# Mutating a nanobody against the epoxyqueuosine reductase QueH

QueH is a bacterial enzyme that completes the synthesis of queuosine, a modified nucleoside in tRNA.

Target sequence: MEARDILVHACCGPCSTASIERLLEDGWNPVLYFSNSNIFPQEEAERRYEALLQVAHSYQLQVIHERYDHESWLQSIQGHEMEKEGGLRCEKCFAYNLSQAAAKAQALGFSHFTTTLTVSRFKNSKLIFAVGQQLEGFECIDFKKKGGFEKSVQLSKELGIYRQQYCGCEFSMH

Starting nanobody sequence: DVQLQESGGGLVQAGGSLRLSCAASGSVLDADIMGWWRQAPGKEREFVARIRKGGRTKLADSVKGRFTISIDSAENTLALQMNRLKPEDTAVYYCFADLGRLYWGQGTQVTVSS

Modelled complex:
């Protein structure tokens, strides 16, 4: 049986390790999609992309790299810069990133897409699902479940993957 | 920017074959994914086929077994071989390529007469 293709929005290298293994076990054929224009500065976005390439190489998976456009992301969160972490700014950030993934999936003929954002214990999977379920093709998979967060930490150490020290955007550095 | 130009469209009788080509101003080997969409008169655009780096392909169910997608790196083109054509295959066929940004061709008309 051919595995089903899925486009996977990948936020970082560590978050993709357990997520990829879970997807492969569940019969998916993932293509990784790095689209994280929220990350600032651009050098940090490139560092996280390079970490994702290292992970992808280990699993022999393709990575699609979206053009970095921080200004477009800034416009999407305009007026919410001083919101607390996990508030409306973060919700708009999820919506921006997942909308880009949904649009890419549709344009490239993927019937399914998902996100590695749910691997984090600090991100609300129910909020991510609420945002994603409004988008055609979104697969509601909670990658922190079944020990996914702990597995991501372990696999990241085994592969020597760069682990980021902040959420991503310049407003999360307060 | 990458420019894409389709060729090879035309009029063909049902049961016939056509081969579409898509020439790119950049290297097709640099594209993450290339493929084809089509739009019949009065209908929404429809996915036809894609090819990934490394050669893995996907065809829409409506064309599976009749169409083949390939990359000719020597000619720097993407091709769509269309066999056993049906009147419902009549459409404008658009090439696309993703190189971090999505690029589209101008389209080529395929008309299949009954």
């Amino acid at each position: 049986m051919e595995a089903r293709d899925i486009l996977v929005h990948a936020c970082c290298g560590p978050c993709s390790t357990a997520s990829i293994e879970r997807l492969l076990e569940d019969g998916w054929n993932p293509v990784l999609y790095f689209s994280n224009s929220n990350i600032f500065p651009q050098e940090e976005a490139e560092r996280r992309y390079e970490a994702l390439l290292q992970v992808a190489h280990s699993y022999q998976l393709q990575v699609i790299h979206e053009r970095y456009d921080h200004e477009s992301w800034l416009q999407s969160i305009q007026g919410h810069e001083m919101e607390k972490e996990g508030g409306l700014r973060c919700e708009k950030c999820f919506a921006y990133n997942l909308s880009q993934a949904a649009a890419k999936a549709q344009a490239l003929g993927f019937s399914h897409f998902t996100t590695t954002l749910t691997v984090s214990r600090f991100k609300n999977s129910k909020l991510i699902f609420a945002v994603g379920q409004q988008l055609e093709g979104f697969e509601c998979i909670d990658f922190k479940k079944k020990g996914g967060f702990e597995k991501s930490v372990q696999l990241s150490k085994e592969l020597g993957i760069y682990r980021q020290q902040y959420c991503g955007c310049e407003f999360s550095m307060h | 920017d990458v420019q894409l130009q389709e060729s090879g469209g035309g009029l063909v009788q049902a049961g016939g074959s056509l081969r579409l080509s898509c020439a790119a101003s950049g290297s097709v080997l640099d594209a993450d994914i290339m493929g084809w969409w089509r739009q019949a008169p009065g209908k929404e655009r429809e996915f036809v086929a894609r090819i990934r780096k490394g050669g893995r392909t996907k065809l829409a169910d409506s064309v599976k077994g009749r169409f083949t997608i390939s990359i000719d790196s020597a000619e720097n083109t993407l091709a769509l071989q269309m066999n056993r054509l049906k009147p419902e295959d009549t459409a404008v066929y658009y090439c696309f390529a993703d190189l971090g940004r999505l690029y589209w061709g101008q389209g080529t008309q395929v008309t299949v007469s009954s």

The site on QueH combined strand residues, including Asp5, Val31 and Ile64, with a helix bearing Lys104, Ala107 and Leu108, and nearby loop residues such as Gln62, Arg67 and Phe110. Both chains are numbered sequentially, without an antibody numbering scheme.

Each variant was made from the working design, the best so far, and compared with it. All structures and outcomes were computed, and none was measured in an assay.

## Arg50 to Ser

With Arg50 changed to Ser, the predicted verdict for binding was severe impairment. In the nanobody's CDR2, Arg50 had formed a salt bridge with target Asp5, hydrogen-bonded to the Gly109 backbone and rested against Phe110. Serine is short and uncharged, so it probably could not replace those interactions. The variant had no reliable placement on QueH and was dropped.

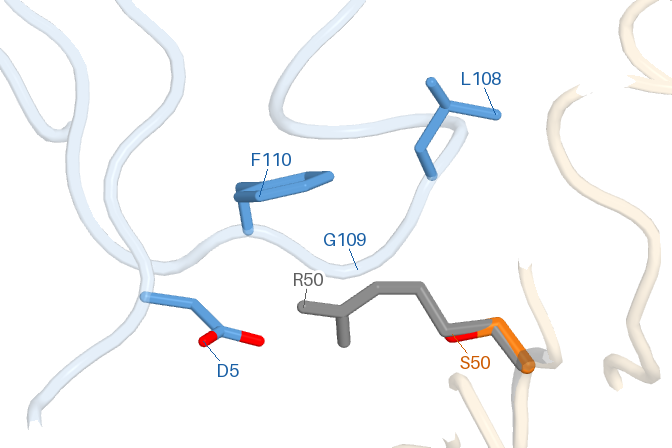
Arg50 to Ser, overlaid on the earlier pose, with the old side chain gray, the new one orange, and target Asp5, Gly109 and Phe110 blue. These views use one predicted model apiece and draw its polar contacts as dashes; some don't hold up in repeat predictions, and the text doesn't count them.

## Ile33 to Pro

Ile33 to Pro greatly weakened predicted binding. This CDR1 isoleucine had sat against a hydrophobic patch formed by target Ile64, Leu108 and Phe110. No convincing complex emerged with proline, which may have covered the patch poorly or distorted the loop.

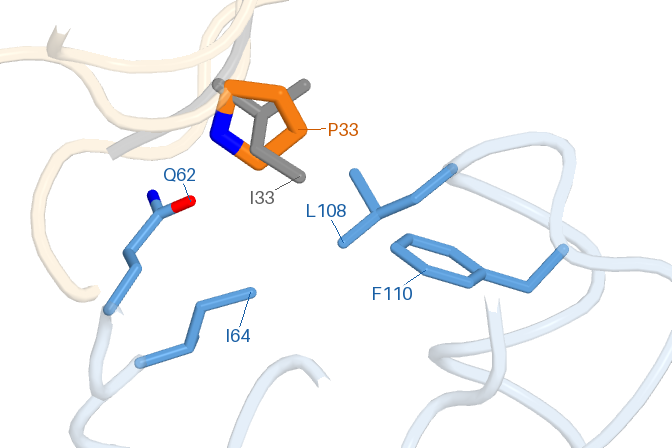
Ile33 to Pro, overlaid on the earlier pose, with target Ile64, Leu108 and Phe110.

## Arg50 to Lys

Of the working design and the Arg50 to Lys variant, the better predicted binder was the working design, by far. Lysine kept the positive charge that had paired with target Asp5, yet the variant's position on QueH was uncertain. This suggested a need for arginine's flat guanidinium group, which can donate hydrogen bonds in several directions.

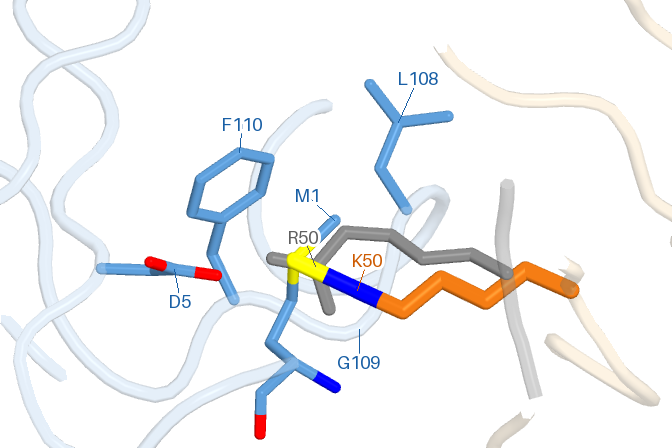
Arg50 to Lys, with target Asp5, Gly109 and Phe110.

## Ala31 to Met

For predicted binding to QueH, Ala31 to Met was favorable. Neither residue at this CDR1 position touched the target consistently, so direct contacts did not explain the gain. Met31 was carried forward. In the new working design, nanobody Arg50 bonded to the backbone of target Leu108 instead of Gly109.

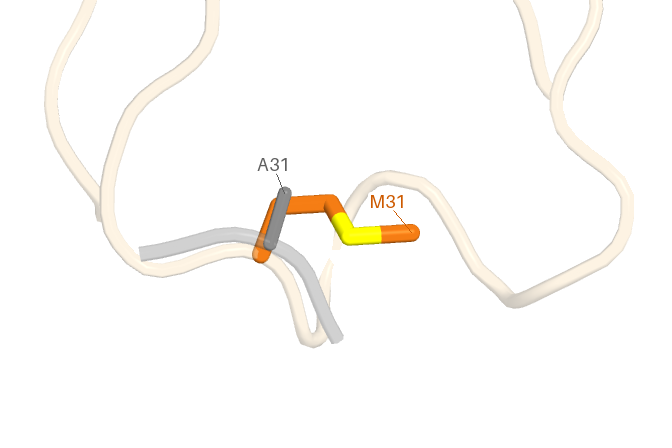
Ala31 to Met, with no target residue near enough to draw.

## Arg50 to Ser alongside Met31

Our model suggested that Arg50 to Ser, repeated in this background, strongly hindered recognition of QueH. Arginine's contacts with target Asp5, Leu108 and Phe110 vanished, and serine made no lasting ones. Nanobody Arg52 also lost its hydrogen bond to target Gln62, suggesting that the damage spread along CDR2.

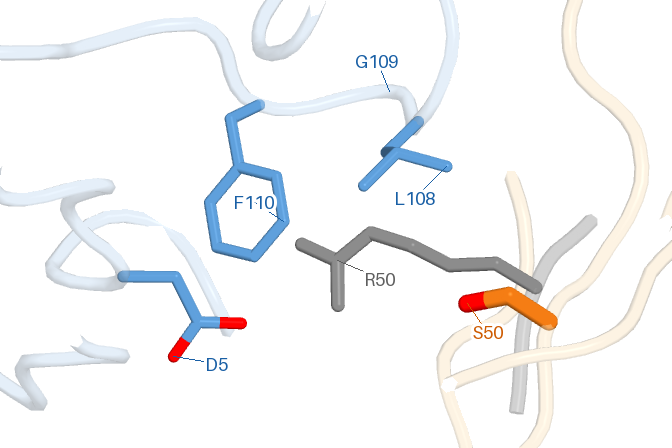
Arg50 to Ser, with target Asp5, Leu108 and Phe110.

## Ile33 to Phe

When Ile33 to Phe was introduced, the computed verdict for binding was essentially no change. The ring kept isoleucine's contacts with target Ile64, Leu108 and Phe110, and also reached Val31. However, nanobody Asp32 lost its packing against target Ile64, Arg50 its packing against Phe110, and Arg52 its salt bridge to Asp5. Gains and losses may have cancelled, and Ile33 stayed.

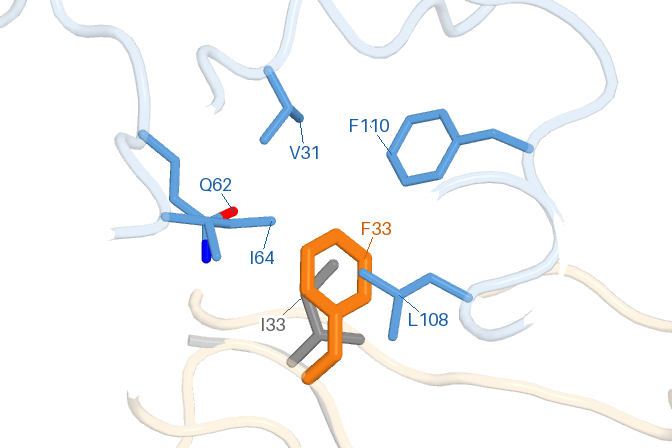
Ile33 to Phe, with target Val31, Ile64, Leu108 and Phe110.

## Ile33 to Phe with Phe96 to Met

Together, Ile33 to Phe and Phe96 to Met sharply weakened modelled binding. Phe33 again reached target Val31, and Met96 in CDR3 still lay against target Leu108. Nanobody Arg56 gained a hydrogen bond to target Asn29 and nanobody Leu102 met Ala107, but Arg52 lost hold of target Asp5 and Val31. Since Phe33 alone had been neutral, the likely cause was Met96, by itself or in combination. A flexible methionine may support Leu108 less well than a rigid ring.

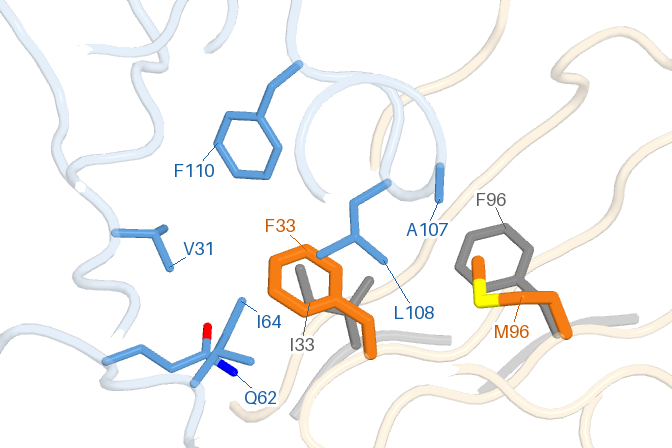
Ile33 to Phe and Phe96 to Met, with target Val31, Ile64, Ala107 and Leu108.

## Phe96 to Asp

Between the working design and the Phe96 to Asp variant, the prediction heavily favored the working design. Phenylalanine had covered target Leu108, whereas the variant could not be placed with confidence. Burying a carboxylate against leucine would probably cost hydration without supplying a polar partner.

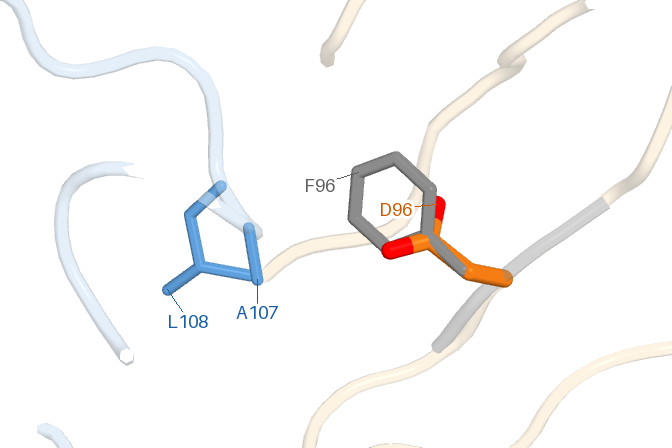
Phe96 to Asp, overlaid on the earlier pose, with target Ala107 and Leu108.

## Arg52 to Lys

Against QueH, Arg52 to Lys was computed to be highly unfavorable. This CDR2 arginine had paired with target Asp5, leaned on Val31 and hydrogen-bonded to Gln62. Lysine touched Val31 and Gln62 but made neither polar interaction, so charge alone again seemed insufficient.

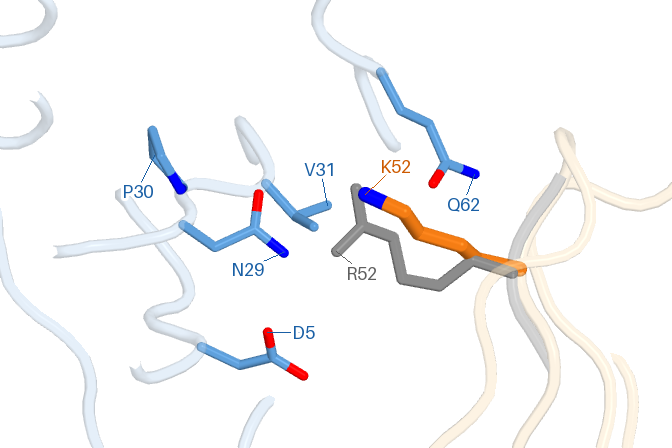
Arg52 to Lys, with target Asp5, Val31 and Gln62.

## Phe96 to Val

Our model suggested that Phe96 to Val greatly hindered recognition of the target. No dependable binding arrangement was found. Valine is hydrophobic but may be too short to reach target Leu108 as phenylalanine had. Taken with the methionine and aspartate variants, this pointed to a need for size and shape as well as hydrophobicity.

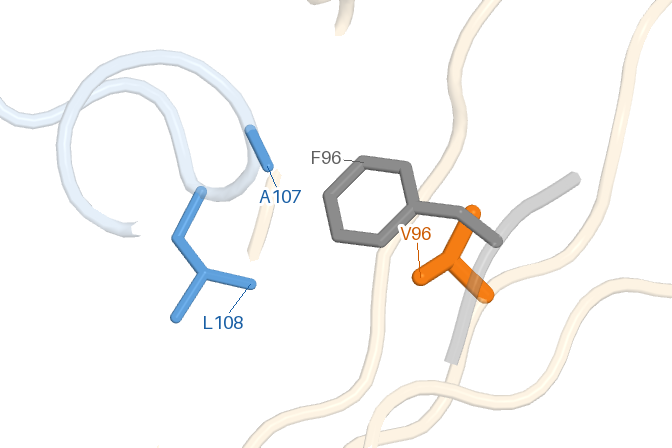
Phe96 to Val, with target Ala107 and Leu108.

## Arg50 to Tyr

With Arg50 to Tyr introduced, the expected result was a large impairment of binding. The variant's pose was unresolved. Tyrosine offers bulk and a hydroxyl but cannot form arginine's salt bridge with target Asp5. Like serine and lysine, it apparently lacked the necessary combination of charge and geometry.

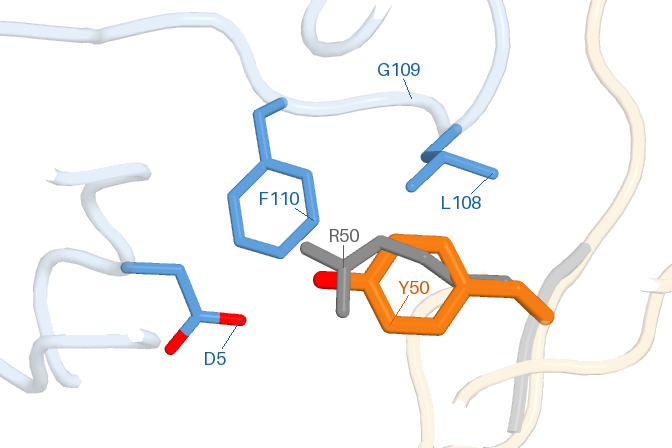
Arg50 to Tyr, overlaid on the earlier pose, with target Asp5, Leu108 and Phe110.

## Gly100 to His

Gly100 to His improved predicted binding. This CDR3 glycine had offered only a backbone hydrogen bond to the backbone of target Arg67. Histidine preserved it, packed against target His65 and hydrogen-bonded to that residue's backbone. The gain plausibly came from engaging unused surface while keeping the existing bond. His100 joined Met31 in the working design.

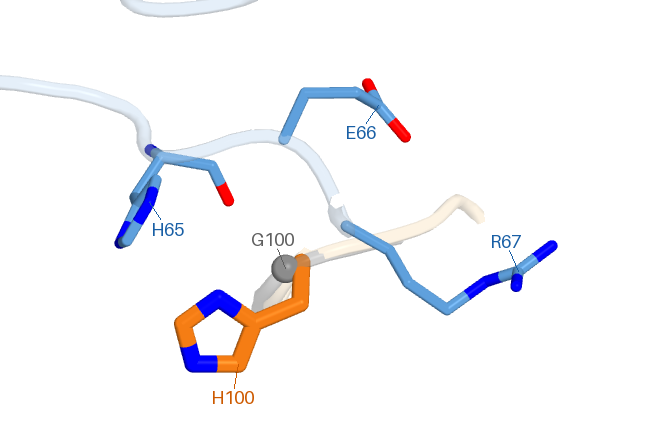
Gly100 to His, with target His65, Glu66 and Arg67.

## Asp32 to Asn with Arg56 to Gly

Of the working design and the variant carrying Asp32 to Asn and Arg56 to Gly, the former was much the better predicted binder. In CDR1, Asn32 kept aspartate's contacts with target Gln62 and Ile64. In CDR2, Gly56 gave up arginine's salt bridges to target Glu2 and Asp5, its packing against Glu2 and Asn29, and its bond to the Ala3 backbone.

Farther away, nanobody Asp98 stopped packing against target Lys104, and His100 lost its hydrogen bonds. Removing Arg56 looked the likelier cause, although neither mutation was tested alone.

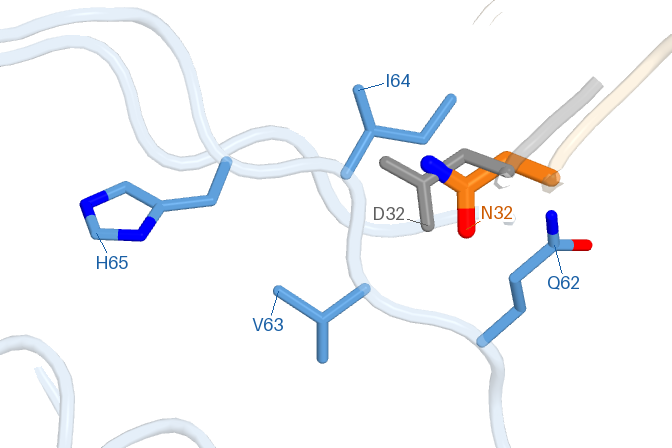
Asp32 to Asn, with target Gln62, Val63, Ile64 and His65.

## Ile33 to Phe with Asp98 to Glu

For modelled binding to QueH, Ile33 to Phe with Asp98 to Glu was favorable. Phe33 extended its hydrophobic contacts to target Val31. In CDR3, the longer Glu98 kept aspartate's salt bridge to target Lys104 and its packing against Lys104 and Leu108. It also reached Ile64, though it approached the similarly charged Glu66.

Nanobody Lys58 gained contact with target Gly109, while Arg50 left Phe110 and Arg52 lost its bonds to Asp5 and Asn29. Broader coverage of the hydrophobic patch may have outweighed these losses. Phe33 had been neutral in an earlier background and Glu98 was never tried alone, so the credit went to the pair. Both were kept.

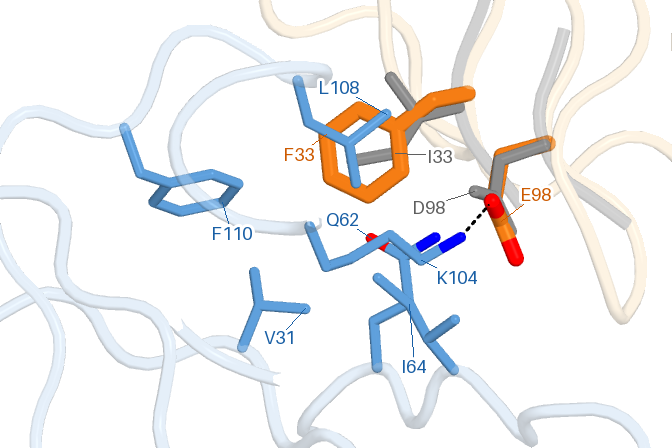
Ile33 to Phe and Asp98 to Glu, with target Val31, Ile64, Lys104 and Leu108.

## Leu29 to Ser with Glu98 to Phe

Our model suggested that Leu29 to Ser with Glu98 to Phe severely hindered recognition. It produced no trustworthy complex. Phenylalanine could not replace glutamate's salt bridge to target Lys104. Leu29 had made no persistent target contact but might have supported the shape of CDR1, so either mutation could have contributed.

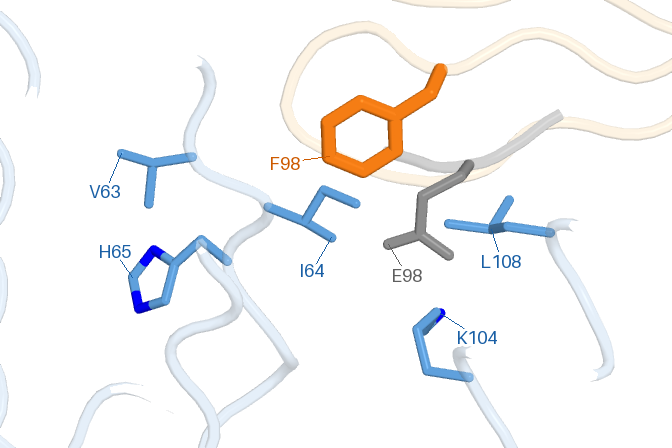
Glu98 to Phe, with target Ile64, Lys104 and Leu108.

## His100 to Asn

When His100 to Asn was introduced, the predicted verdict for binding was little or no change. Asparagine kept the backbone bond with target Arg67 but lost histidine's bond to the His65 backbone. That bond therefore seemed dispensable here and was unlikely to explain the whole earlier gain over glycine. His100 stayed.

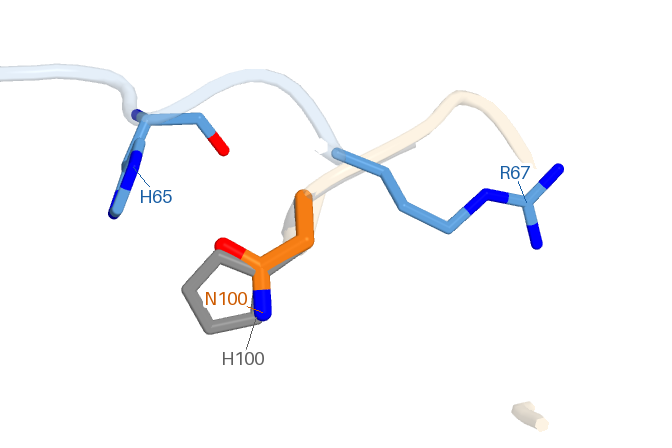
His100 to Asn, with target His65 and Arg67.

## Arg50 to Ile with Arg56 to Ser

Arg50 to Ile with Arg56 to Ser greatly weakened predicted binding. Both arginines had formed salt bridges with target Asp5, and Arg50 had also bonded to the Leu108 backbone. The variant found no well-defined pose, plausibly because neither replacement could pair with the acid. Their separate effects were unknown.

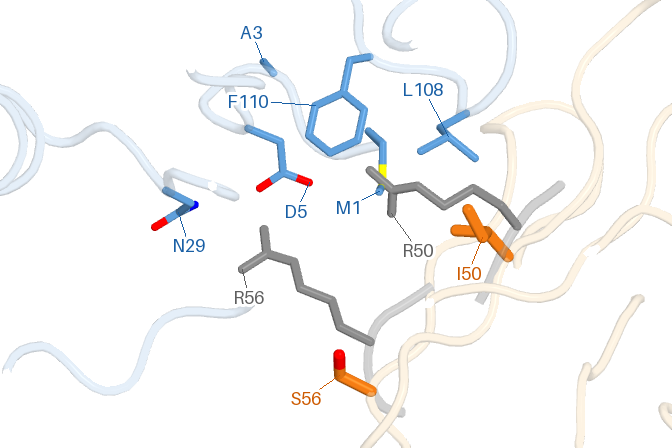
Arg50 to Ile and Arg56 to Ser, with target Asp5, Asn29, Leu108 and Phe110.

## The resulting design

The best design overall carried Ala31 to Met, Ile33 to Phe, Asp98 to Glu and Gly100 to His. It was predicted to bind far better than the starting nanobody, with a confidently modelled interface.

Final sequence: DVQLQESGGGLVQAGGSLRLSCAASGSVLDMDFMGWWRQAPGKEREFVARIRKGGRTKLADSVKGRFTISIDSAENTLALQMNRLKPEDTAVYYCFAELHRLYWGQGTQVTVSS

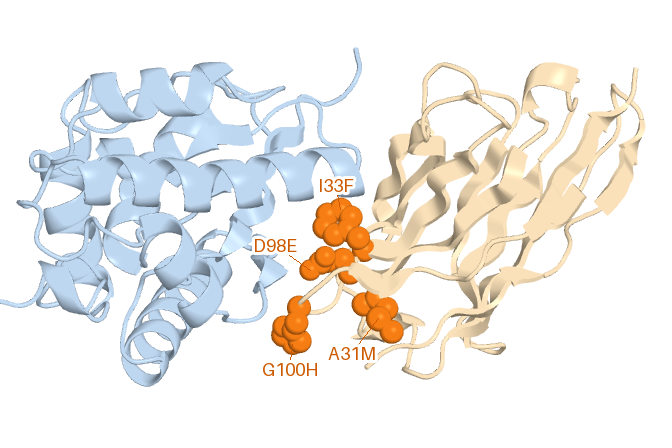
The final complex, with QueH pale blue, the nanobody pale orange and the mutated side chains as orange spheres.

## What QueH wants from a binder

The predictions favored arginines at nanobody positions 50, 52 and 56, facing target Asp5, Gln62 and the Leu108 backbone, although Arg56 was only changed in paired mutations. Over the target's hydrophobic patch, they favored Phe96 against Leu108 and Ile or Phe at position 33. The best combination joined Phe33 with Glu98, whose acid met target Lys104.

Position 100 accepted His or Asn, each keeping the backbone bond to target Arg67, and Met31 was favored for unclear reasons. Framework Trp37 and Phe47 contacted the end of the target helix and the following loop, but were never varied.

The predictions argued against replacing the CDR2 arginines, even with lysine at 50 or 52, and against proline at 33 or a smaller, nonaromatic residue at 96. More tentatively, they discouraged giving up the acid at 98.